A phenylalanine on a helix of the target, with small and aliphatic side chains around it and charged ones farther out, was the most distinctive residue of this site. The target was HypA, a hydrogenase maturation factor from Alphaproteobacteria, and the binder was a nanobody. Every structure and binding outcome described here was predicted by computation, and none was measured.

Target sequence: MHELTICANLIELLDGERRRRGFRTVKRLRLEIGRFSCLDPEALRFAFEISSRDTFLHAAALEIERPPGRATCLDCGAAVEVESRLDACPHCGGVRLDPTGGDRMRLIEMEVR

Starting nanobody: QVQLQESGGGLVQAGGSLRLSCAASGNISGITSLGWYRQAPGKEREFVAAISSNDYTMYADSVKGRFTISRDNAKNTVYLQMNSLKPEDTAVYYCASAREPYWGQGTQVTVSS

Co-folded model of the target and the binder:
């Protein structure tokens, strides 16, 4: 995963929003990174600090939420929530979890000035 | 009030190596990451490499595999080991914090063909 590229793409998209909506800076940016995402939130935070320097996002507060991974257990059929792809099913202890959600990054909220 | 002091620049032949150092002093308790930027004549300043307080590293694509950033927390110093140097690496190299507006004064690196 190339976190600098992800941040560059995010900043470009937000710059488009800045031009359309006419705001000047961003005070706070809230992202969701699901527990099943391959993105490491701390690595992404670091890449964002590097990439946002000298942009309208400089000094924006970056908040990251970590919703649980959602899966169907292939051993017992239960819909479960877990913190990691390595967790066992909390219902039956089985290890075959079929992911159903919690694997994406998305922008939840942006507070502008 | 943070001072960043670069050292280790110089003249080296293509294929050679240099090690840059960046010593941080002053009120450094709020600085969580340090990195290297460079500016060649007639070009914009560009990101080279950075390291966070929890040892995440980031590199520009142009230097991956050739440059290594490291940190000595006891000395409040960050190092950039530059191997397999090319003439296009010729630039003034600046140490900088990623989030705060602190910059060193720069050290010249010149790579002759």
């Amino acid at each position: 995963m190339h976190e600098l590229t992800i941040c560059a793409n995010l900043i470009e998209l937000l710059d488009g929003e800045r031009r359309r909506r006419g705001f000047r800076t961003v005070k706070r940016l809230r992202l969701e990174i699901g527990r099943f995402s391959c993105l490491d939130p701390e690595a992404l935070r670091f890449a964002f600090e590097i990439s946002s320097r000298d942009t309208f996002l400089h000094a924006a507060a970056l908040e990251i939420e970590r919703p649980p991974g959602r899966a169907t257990c292939l051993d017992c059929g239960a819909a479960v929530e877990v913190e990691s792809r390595l967790d066992a099913c909390p219902h039956c202890g089985g290890v075959r979890l079929d992911p159903t959600g919690g694997d994406r990054m998305r922008l939840i909220e942006m507070e502008v000035r | 009030q943070v001072q960043l002091q670069e050292s280790g620049g110089g003249l080296v032949q293509a294929g050679g190596s240099l090690r840059l150092s960046c010593a941080a002093s002053g009120n450094i308790s709020g600085i969580t990451s340090l990195g290297w930027y460079r500016q060649a004549p007639g070009k914009e300043r560009e990101f080279v490499a950075a390291i966070s307080s929890n040892d995440y590293t980031m590199y520009a694509d142009s230097v991956k595999g050739r440059f290594t950033i490291s940190r000595d927390n006891a000395k409040n110093t960050v190092y950039l080991q530059m191997n397999s140097l090319k003439p296009e690496d010729t630039a003034v190299y600046y140490c900088a914090s990623a989030r705060e507006p602190y910059w060193g004064q720069g050290t010249q690196v010149t790579v002759s063909s």

Residues are numbered sequentially along each chain, without an antibody numbering scheme. In the starting model, that phenylalanine, F46, lay against the binder's S33 in CDR1 and A50, S52, Y56 and M58 in CDR2. The binder's framework residue F47 covered the target's L4 and I50, while the CDR3 backbone hydrogen-bonded to the target's R53. Each trial changed the parent sequence, meaning the best design up to that point.

## Trial 1: R99Y and E100D

Under the R99Y and E100D variant, interaction with the target was predicted to be disfavoured. In CDR3, R99 had grazed the target's E49, H58, A59 and A60, and the backbone of E100 had bonded to the target's R53. The variant could not be placed reliably. Removing a positive charge near E49 may have hurt, but the two changes could not be separated, and neither was kept.

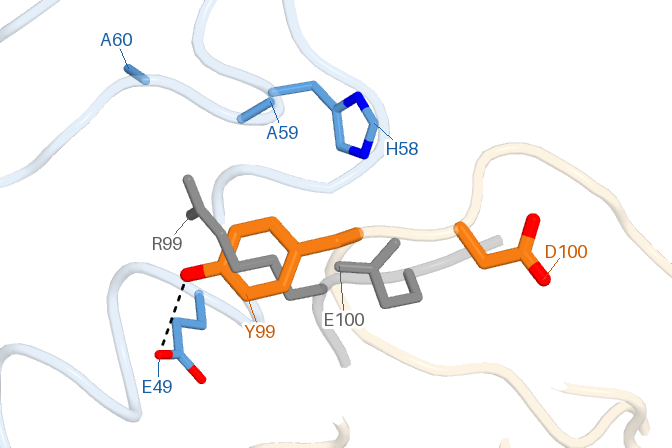
R99Y and E100D near the target's E49, H58, A59 and A60, with old side chains in gray, new ones in orange and target residues in blue. Each close-up shows one of several predicted models, with close polar atoms joined by dashes; only those that persist from model to model count as bonds in the text.

## Trial 2: S33N

In a word, the prediction for S33N was worse. The serine in CDR1 had rested on the target's F46. Asparagine kept that contact and added a hydrogen bond from its amide to the target's E49. These contacts did not explain the loss, and the parent sequence stayed as it was.

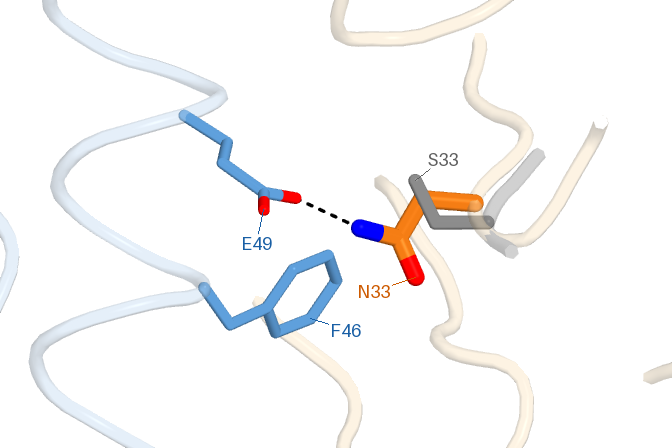
S33N beside the target's F46 and E49.

## Trial 3: T57I

Carrying T57I, the binder was expected to attach to the target more firmly. Both threonine and isoleucine at this CDR2 position only brushed the target's F46. Elsewhere, the binder's framework R45 gained a salt bridge to the target's D54, while the binder's M58 lost contact with the target's A47. The benefit was probably indirect, perhaps a small shift in how the binder sat. T57I entered the parent sequence.

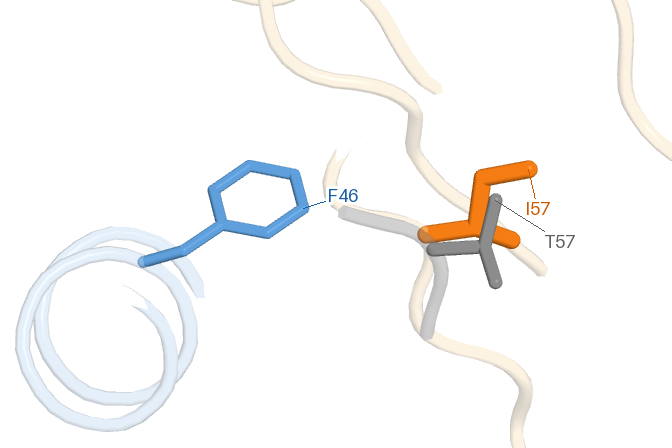
T57I near the target's F46.

## Trial 4: Y56E, Y59P, R99M and E100D

The computed outcome of Y56E, Y59P, R99M and E100D was a large loss of binding, with no dependable pose. The binder's Y56 had hydrogen-bonded to the target's D40 and lain against E42, A43 and F46, so glutamate there would have faced acidic neighbours. R99, which now rested on the target's E49 and A59 and bonded to the backbone of A60, lost its charge. Proline may also have strained the strand at 59. The set was discarded.

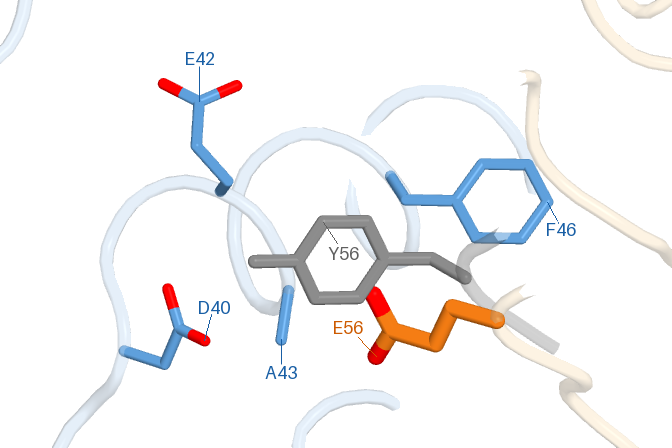
Y56E, with the variant laid onto the earlier pose, near the target's D40, E42, A43 and F46.

## Trial 5: I51L and Y56I

It seemed that I51L with Y56I left predicted affinity much lower, and no reliable complex emerged. Isoleucine at 56 could not offer the tyrosine's hydrogen bond to the target's D40. The binder's I51 had hardly met the target's F46, but this position usually points into a nanobody's core, where a different branching pattern might disturb CDR2. Neither change was kept.

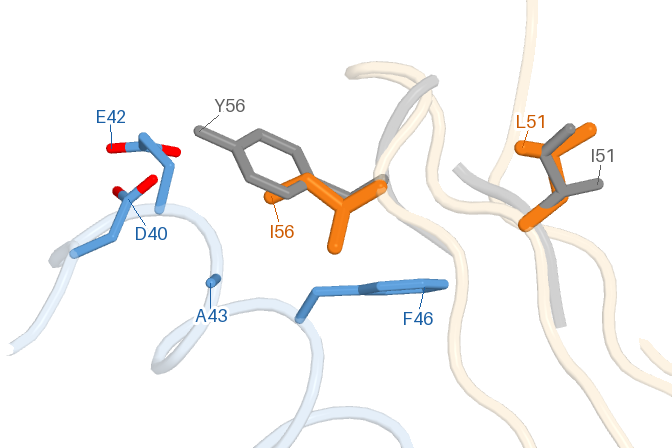
Y56I and I51L, laid onto the earlier pose, near the target's D40, E42, A43 and F46.

## Trial 6: S52A, Y59L, R99A and Y102R

With S52A, Y59L, R99A and Y102R, interaction was predicted to be strongly disfavoured, and the binder's placement was uncertain. Its S52 had touched the target's F46, while Y59 and Y102 had only skimmed the target's L4 and R53, respectively. Alanine at 99 removed the long side chain that reached the target's E49 and A60, and arginine at 102 put a positive charge near R53. Either could have contributed, and all four changes were dropped.

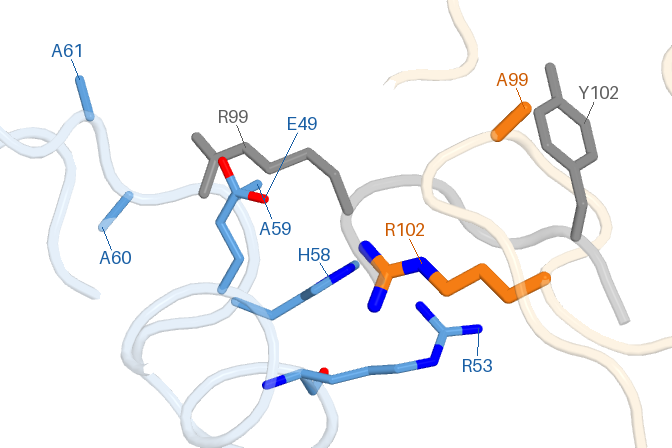
R99A and Y102R, laid onto the earlier pose, near the target's E49, R53 and H58 to A61.

## Trial 7: S52Q and Y56F

The computed verdict on S52Q with Y56F was far worse, again without a trustworthy pose. Phenylalanine kept the ring at 56 but lacked the hydroxyl for bonding to the target's D40. Glutamine needed much more room than the binder's S52 had occupied against the target's F46. Crowding was a plausible cause, though it was not tested alone. The parent sequence stood.

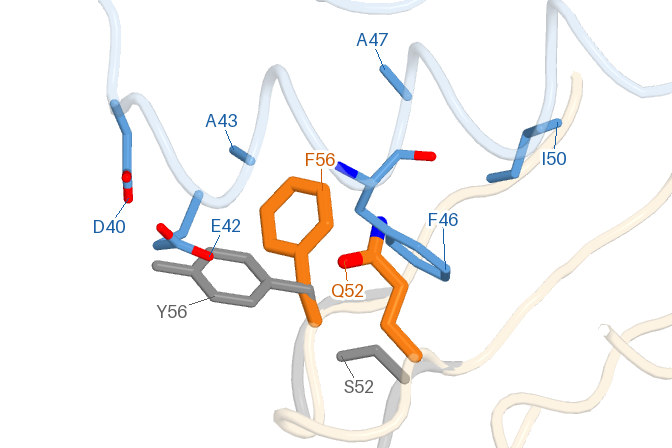
Y56F and S52Q, laid onto the earlier pose, near the target's D40, E42, A43, F46, A47 and I50.

## Trial 8: T32K, Y56I, E100P and P101G

Carrying T32K, Y56I, E100P and P101G, the binder was predicted to attach with about equal firmness. Lysine at 32 turned a faint contact with the target's E49 into a salt bridge. Isoleucine at 56 still covered the target's E42, A43 and F46 but lost D40. Position 100 gave up its backbone bond to the target's R53, and position 101 remained marginal.

Elsewhere, the binder's R99 gained bonds to the target's S52 and L57 backbone, and M58 regained the target's A47, while the salt bridge from the binder's R45 disappeared. Gains and losses may have cancelled, and the set was not kept. It did show that Y56I could be tolerated, which cast suspicion on I51L in trial 5.

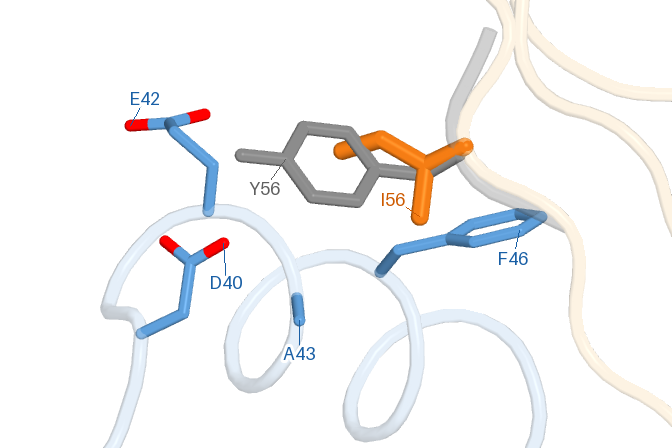
Y56I beside the target's D40, E42, A43 and F46.

## Trial 9: A50V, I51L, M58L and R99D

The predicted outcome of A50V, I51L, M58L and R99D was a large loss of binding, with no credible pose. The binder's A50 had fitted against the target's F46 and I50, and its flexible M58 had stretched across L4, A43, F46 and I50. Branched replacements may have fitted this surface poorly. The set also altered I51 again and put a negative charge near the target's E49, so no single cause could be assigned. It was rejected.

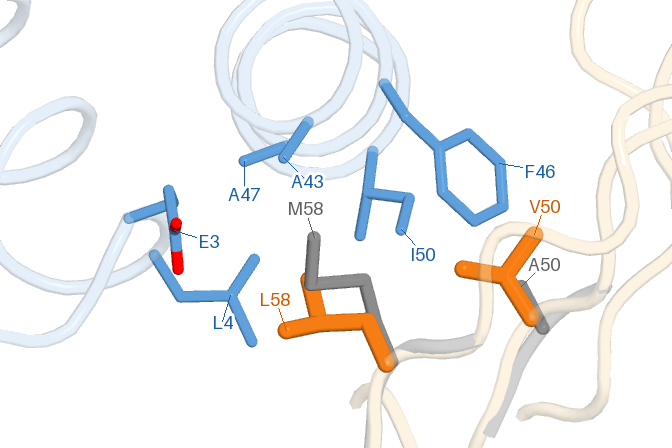
M58L and A50V, laid onto the earlier pose, near the target's E3, L4, A43, F46, A47 and I50.

## Trial 10: Y59W

Y59W appeared to leave modelled affinity lower. The tyrosine in CDR2 had just reached the target's L4, and the larger tryptophan made only glancing contact with H2 and L4. The binder's M58 regained the target's A47, but its R45 lost the salt bridge to the target's D54. The extra bulk apparently shifted the binder without adding useful packing, and Y59 was retained.

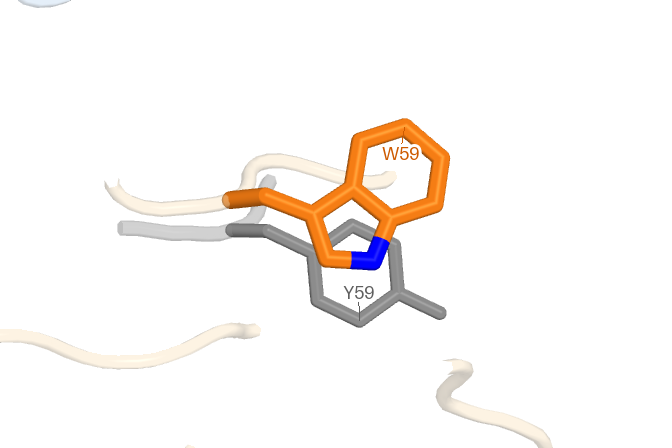
Y59W, with no target residue close enough to be drawn.

## Trial 11: L34I, Y56M, A98L and P101G

Under the L34I, Y56M, A98L and P101G variant, interaction was predicted to be favoured. In CDR3, A98 had touched only the target's E49, whereas leucine reached F46, E49, I50 and R53. A larger nonpolar side chain suited this patch, since even glutamate and arginine offer hydrocarbon stems to lean on. Methionine at 56 kept the packing on the target's E42, A43 and F46 without the bond to D40.

Position 34 stayed clear of the target, and 101 remained peripheral. The binder's Y37 gained a bond to the backbone of the target's I50 and M58 recovered the target's A47, while E100 lost its bond to the target's R53. L98 was the most visible addition, but its effect was not isolated. All four changes joined the parent sequence.

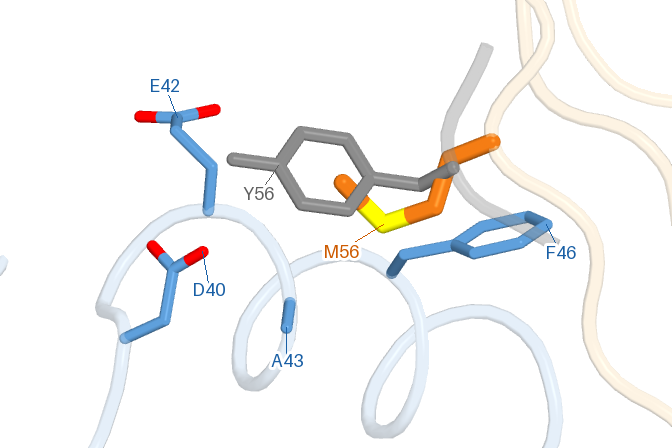
Y56M beside the target's D40, E42, A43 and F46.

## Trial 12: S33N and E100P

Summed up in a word, the prediction for S33N with E100P was better. Serine had by now only a slight touch on the target's F46 and E49, while asparagine rested on F46 and bonded to E49. Neither residue at 100 held a lasting contact, but the adjacent R99 gained hydrogen bonds to the target's S52 and the backbone of L57 and H58.

Proline may have steadied CDR3, since similar R99 bonds accompanied it in trial 8. S33N alone had been unfavourable in trial 2, so its value probably depended on its surroundings, or else E100P carried the gain. Both changes were kept.

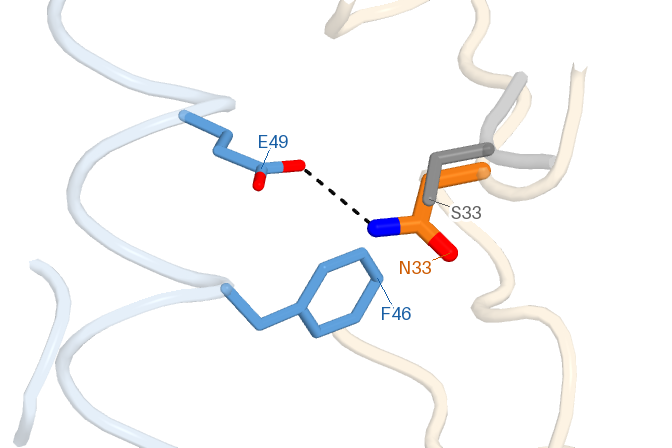
S33N next to the target's F46 and E49.

## Trial 13: I51K, N54K, M56Y and L98Q

Carrying I51K, N54K, M56Y and L98Q, the binder was expected to attach far less firmly. Glutamine at 98 kept only the target's E49, giving up F46, I50 and R53, and the binder's W103 lost contact with the target's D54. Tyrosine at 56 restored the bond to the target's D40. The lysines at 51 and 54, like their predecessors, scarcely reached the target's F46 and E42, respectively. Lost packing at 98 and a charge at the normally buried position 51 were both plausible causes. The set was discarded.

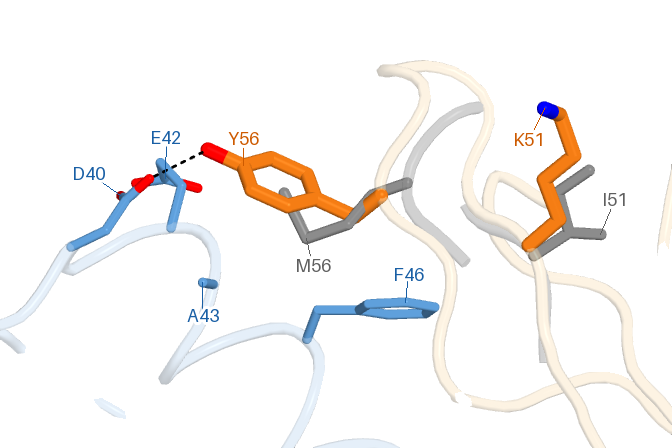
M56Y and I51K near the target's D40, E42, A43 and F46.

## Trial 14: I51T and L98Y

The computed outcome of I51T and L98Y was a large loss of binding. The binder adopted a different pose, with Y98 against the target's R20 and the backbone of T51 bonded to the target's R21. Tyrosine may have been too large for the leucine's place beside the target's F46 and I50, or threonine may have supported CDR2 less well. Neither was carried forward.

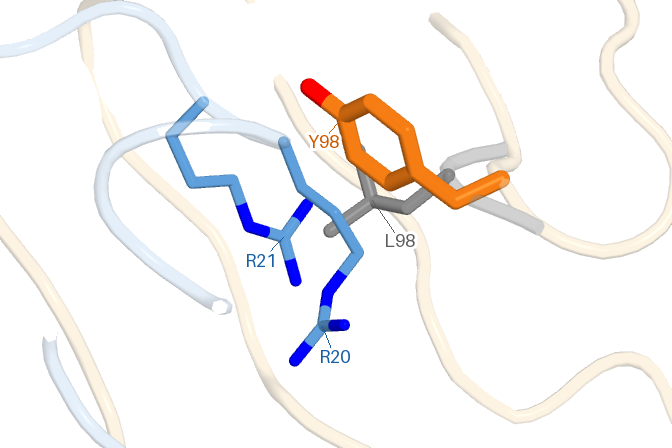
L98Y, with the old binder laid onto the new pose, near the target's R20 and R21.

## Trial 15: R99N and G101Q

It seemed that R99N with G101Q left predicted affinity lower. Arginine had lain along the target's E49 and bonded to its S52 and the backbone of L57, H58 and A60. The shorter, neutral asparagine retained only a faint touch on E49. Glutamine at 101 gained packing on the target's R53 and a bond to the H58 backbone, which apparently did not compensate. The parent sequence was unchanged.

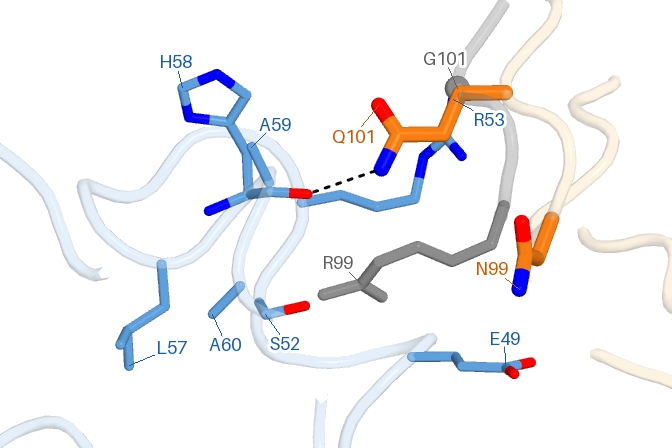
R99N and G101Q near the target's E49, S52, R53 and L57 to A60.

## Trial 16: N33Q, A50S, Y59D and Y102K

With N33Q, A50S, Y59D and Y102K, interaction was predicted to be strongly disfavoured, and no pose was convincing. Glutamine lengthened the side chain that had met the target's F46 and E49, and serine put a hydroxyl against the nonpolar F46 and I50. Aspartate introduced a charge near the target's L4, and lysine replaced a tyrosine whose backbone had bonded to the target's R53. Any of these might have hurt, and none was kept.

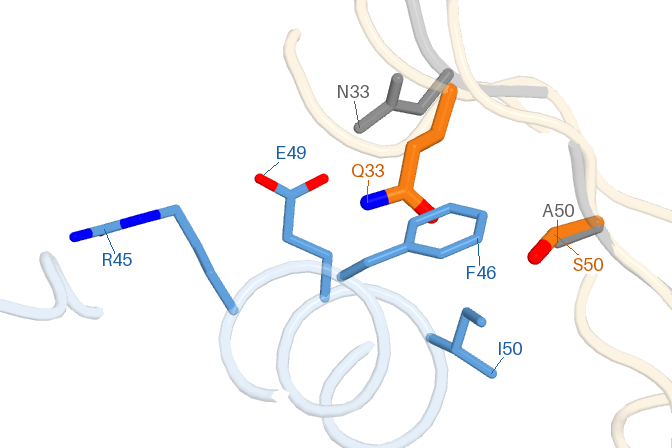
N33Q and A50S, laid onto the earlier pose, near the target's R45, F46, E49 and I50.

## Trial 17: I28T

The one-word prediction for I28T was neutral. Neither side chain at this CDR1 position made steady contact with the target. A backbone bond appeared between the binder's G101 and the target's R53 without an evident benefit, and I28 stayed.

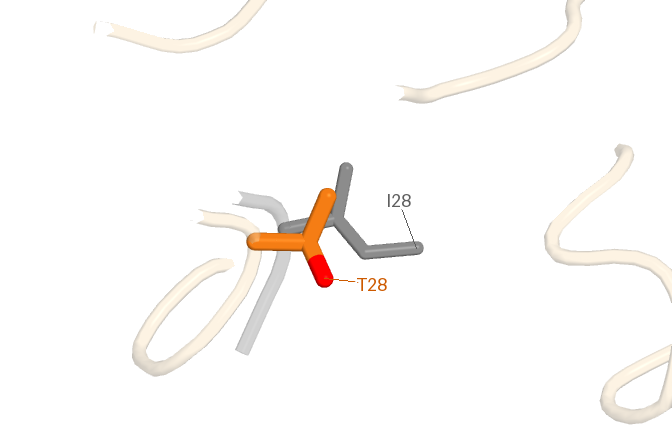
I28T, with no target residue near enough to be drawn.

## Trial 18: M56Y and I57T

Carrying M56Y and I57T, both returns to starting residues, the binder was predicted to attach less firmly. Tyrosine touched only the target's F46, losing the methionine's contacts with E42 and A43 and making no bond to D40. Position 57 still only grazed F46, but the salt bridge between the binder's R45 and the target's D54 vanished, mirroring trial 3. Both reversions were rejected.

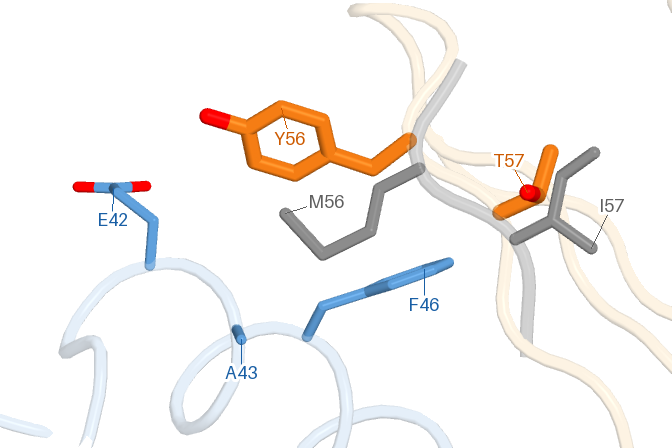
M56Y and I57T near the target's E42, A43 and F46.

## What the predictions favoured

The best design was the one from trial 12, carrying S33N, L34I, Y56M, T57I, A98L, E100P and P101G. Its interface was modelled with confidence, and it was predicted to bind far better than the starting nanobody.

Final sequence: QVQLQESGGGLVQAGGSLRLSCAASGNISGITNIGWYRQAPGKEREFVAAISSNDMIMYADSVKGRFTISRDNAKNTVYLQMNSLKPEDTAVYYCASLRPGYWGQGTQVTVSS

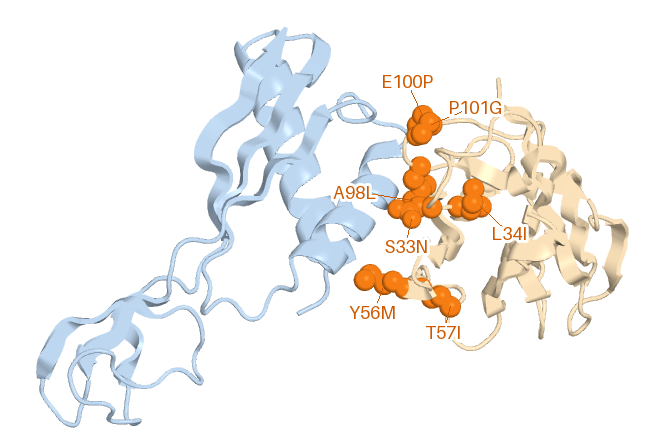
The whole final complex, with the target in pale blue, the binder in pale orange and the side chains that differ from the start as orange spheres.

The predictions favoured close, largely nonpolar coverage of the target's F46 and I50, extending to L4, A43 and A47. The binder supplied it with small residues at 50 and 52, flexible methionines at 56 and 58, the framework F47 and leucine at 98. A hydrogen bond to the target's D40 was dispensable, and isoleucine at 57 appeared to help indirectly.

Around that centre, the models favoured polar partners. The binder's R99 had the length and hydrogen-bond donors to reach the target's S52 and the loop backbone beyond it, possibly aided by proline at 100. The binder's N33 bonded to the target's E49, though it accompanied a gain only in the later background. The target's R53 was held by the CDR3 backbone and the binder's Y37 and W103, and the target's D54 paired with the binder's R45.

The predictions argued against replacing the binder's I51, Y59 or R99, enlarging its residues at 50 or 52, placing glutamine or tyrosine at 98, and pointing acidic side chains at the target's D40, E42 or E49. Apart from Y59W, those warnings came from combined changes, so they were less certain for any single position.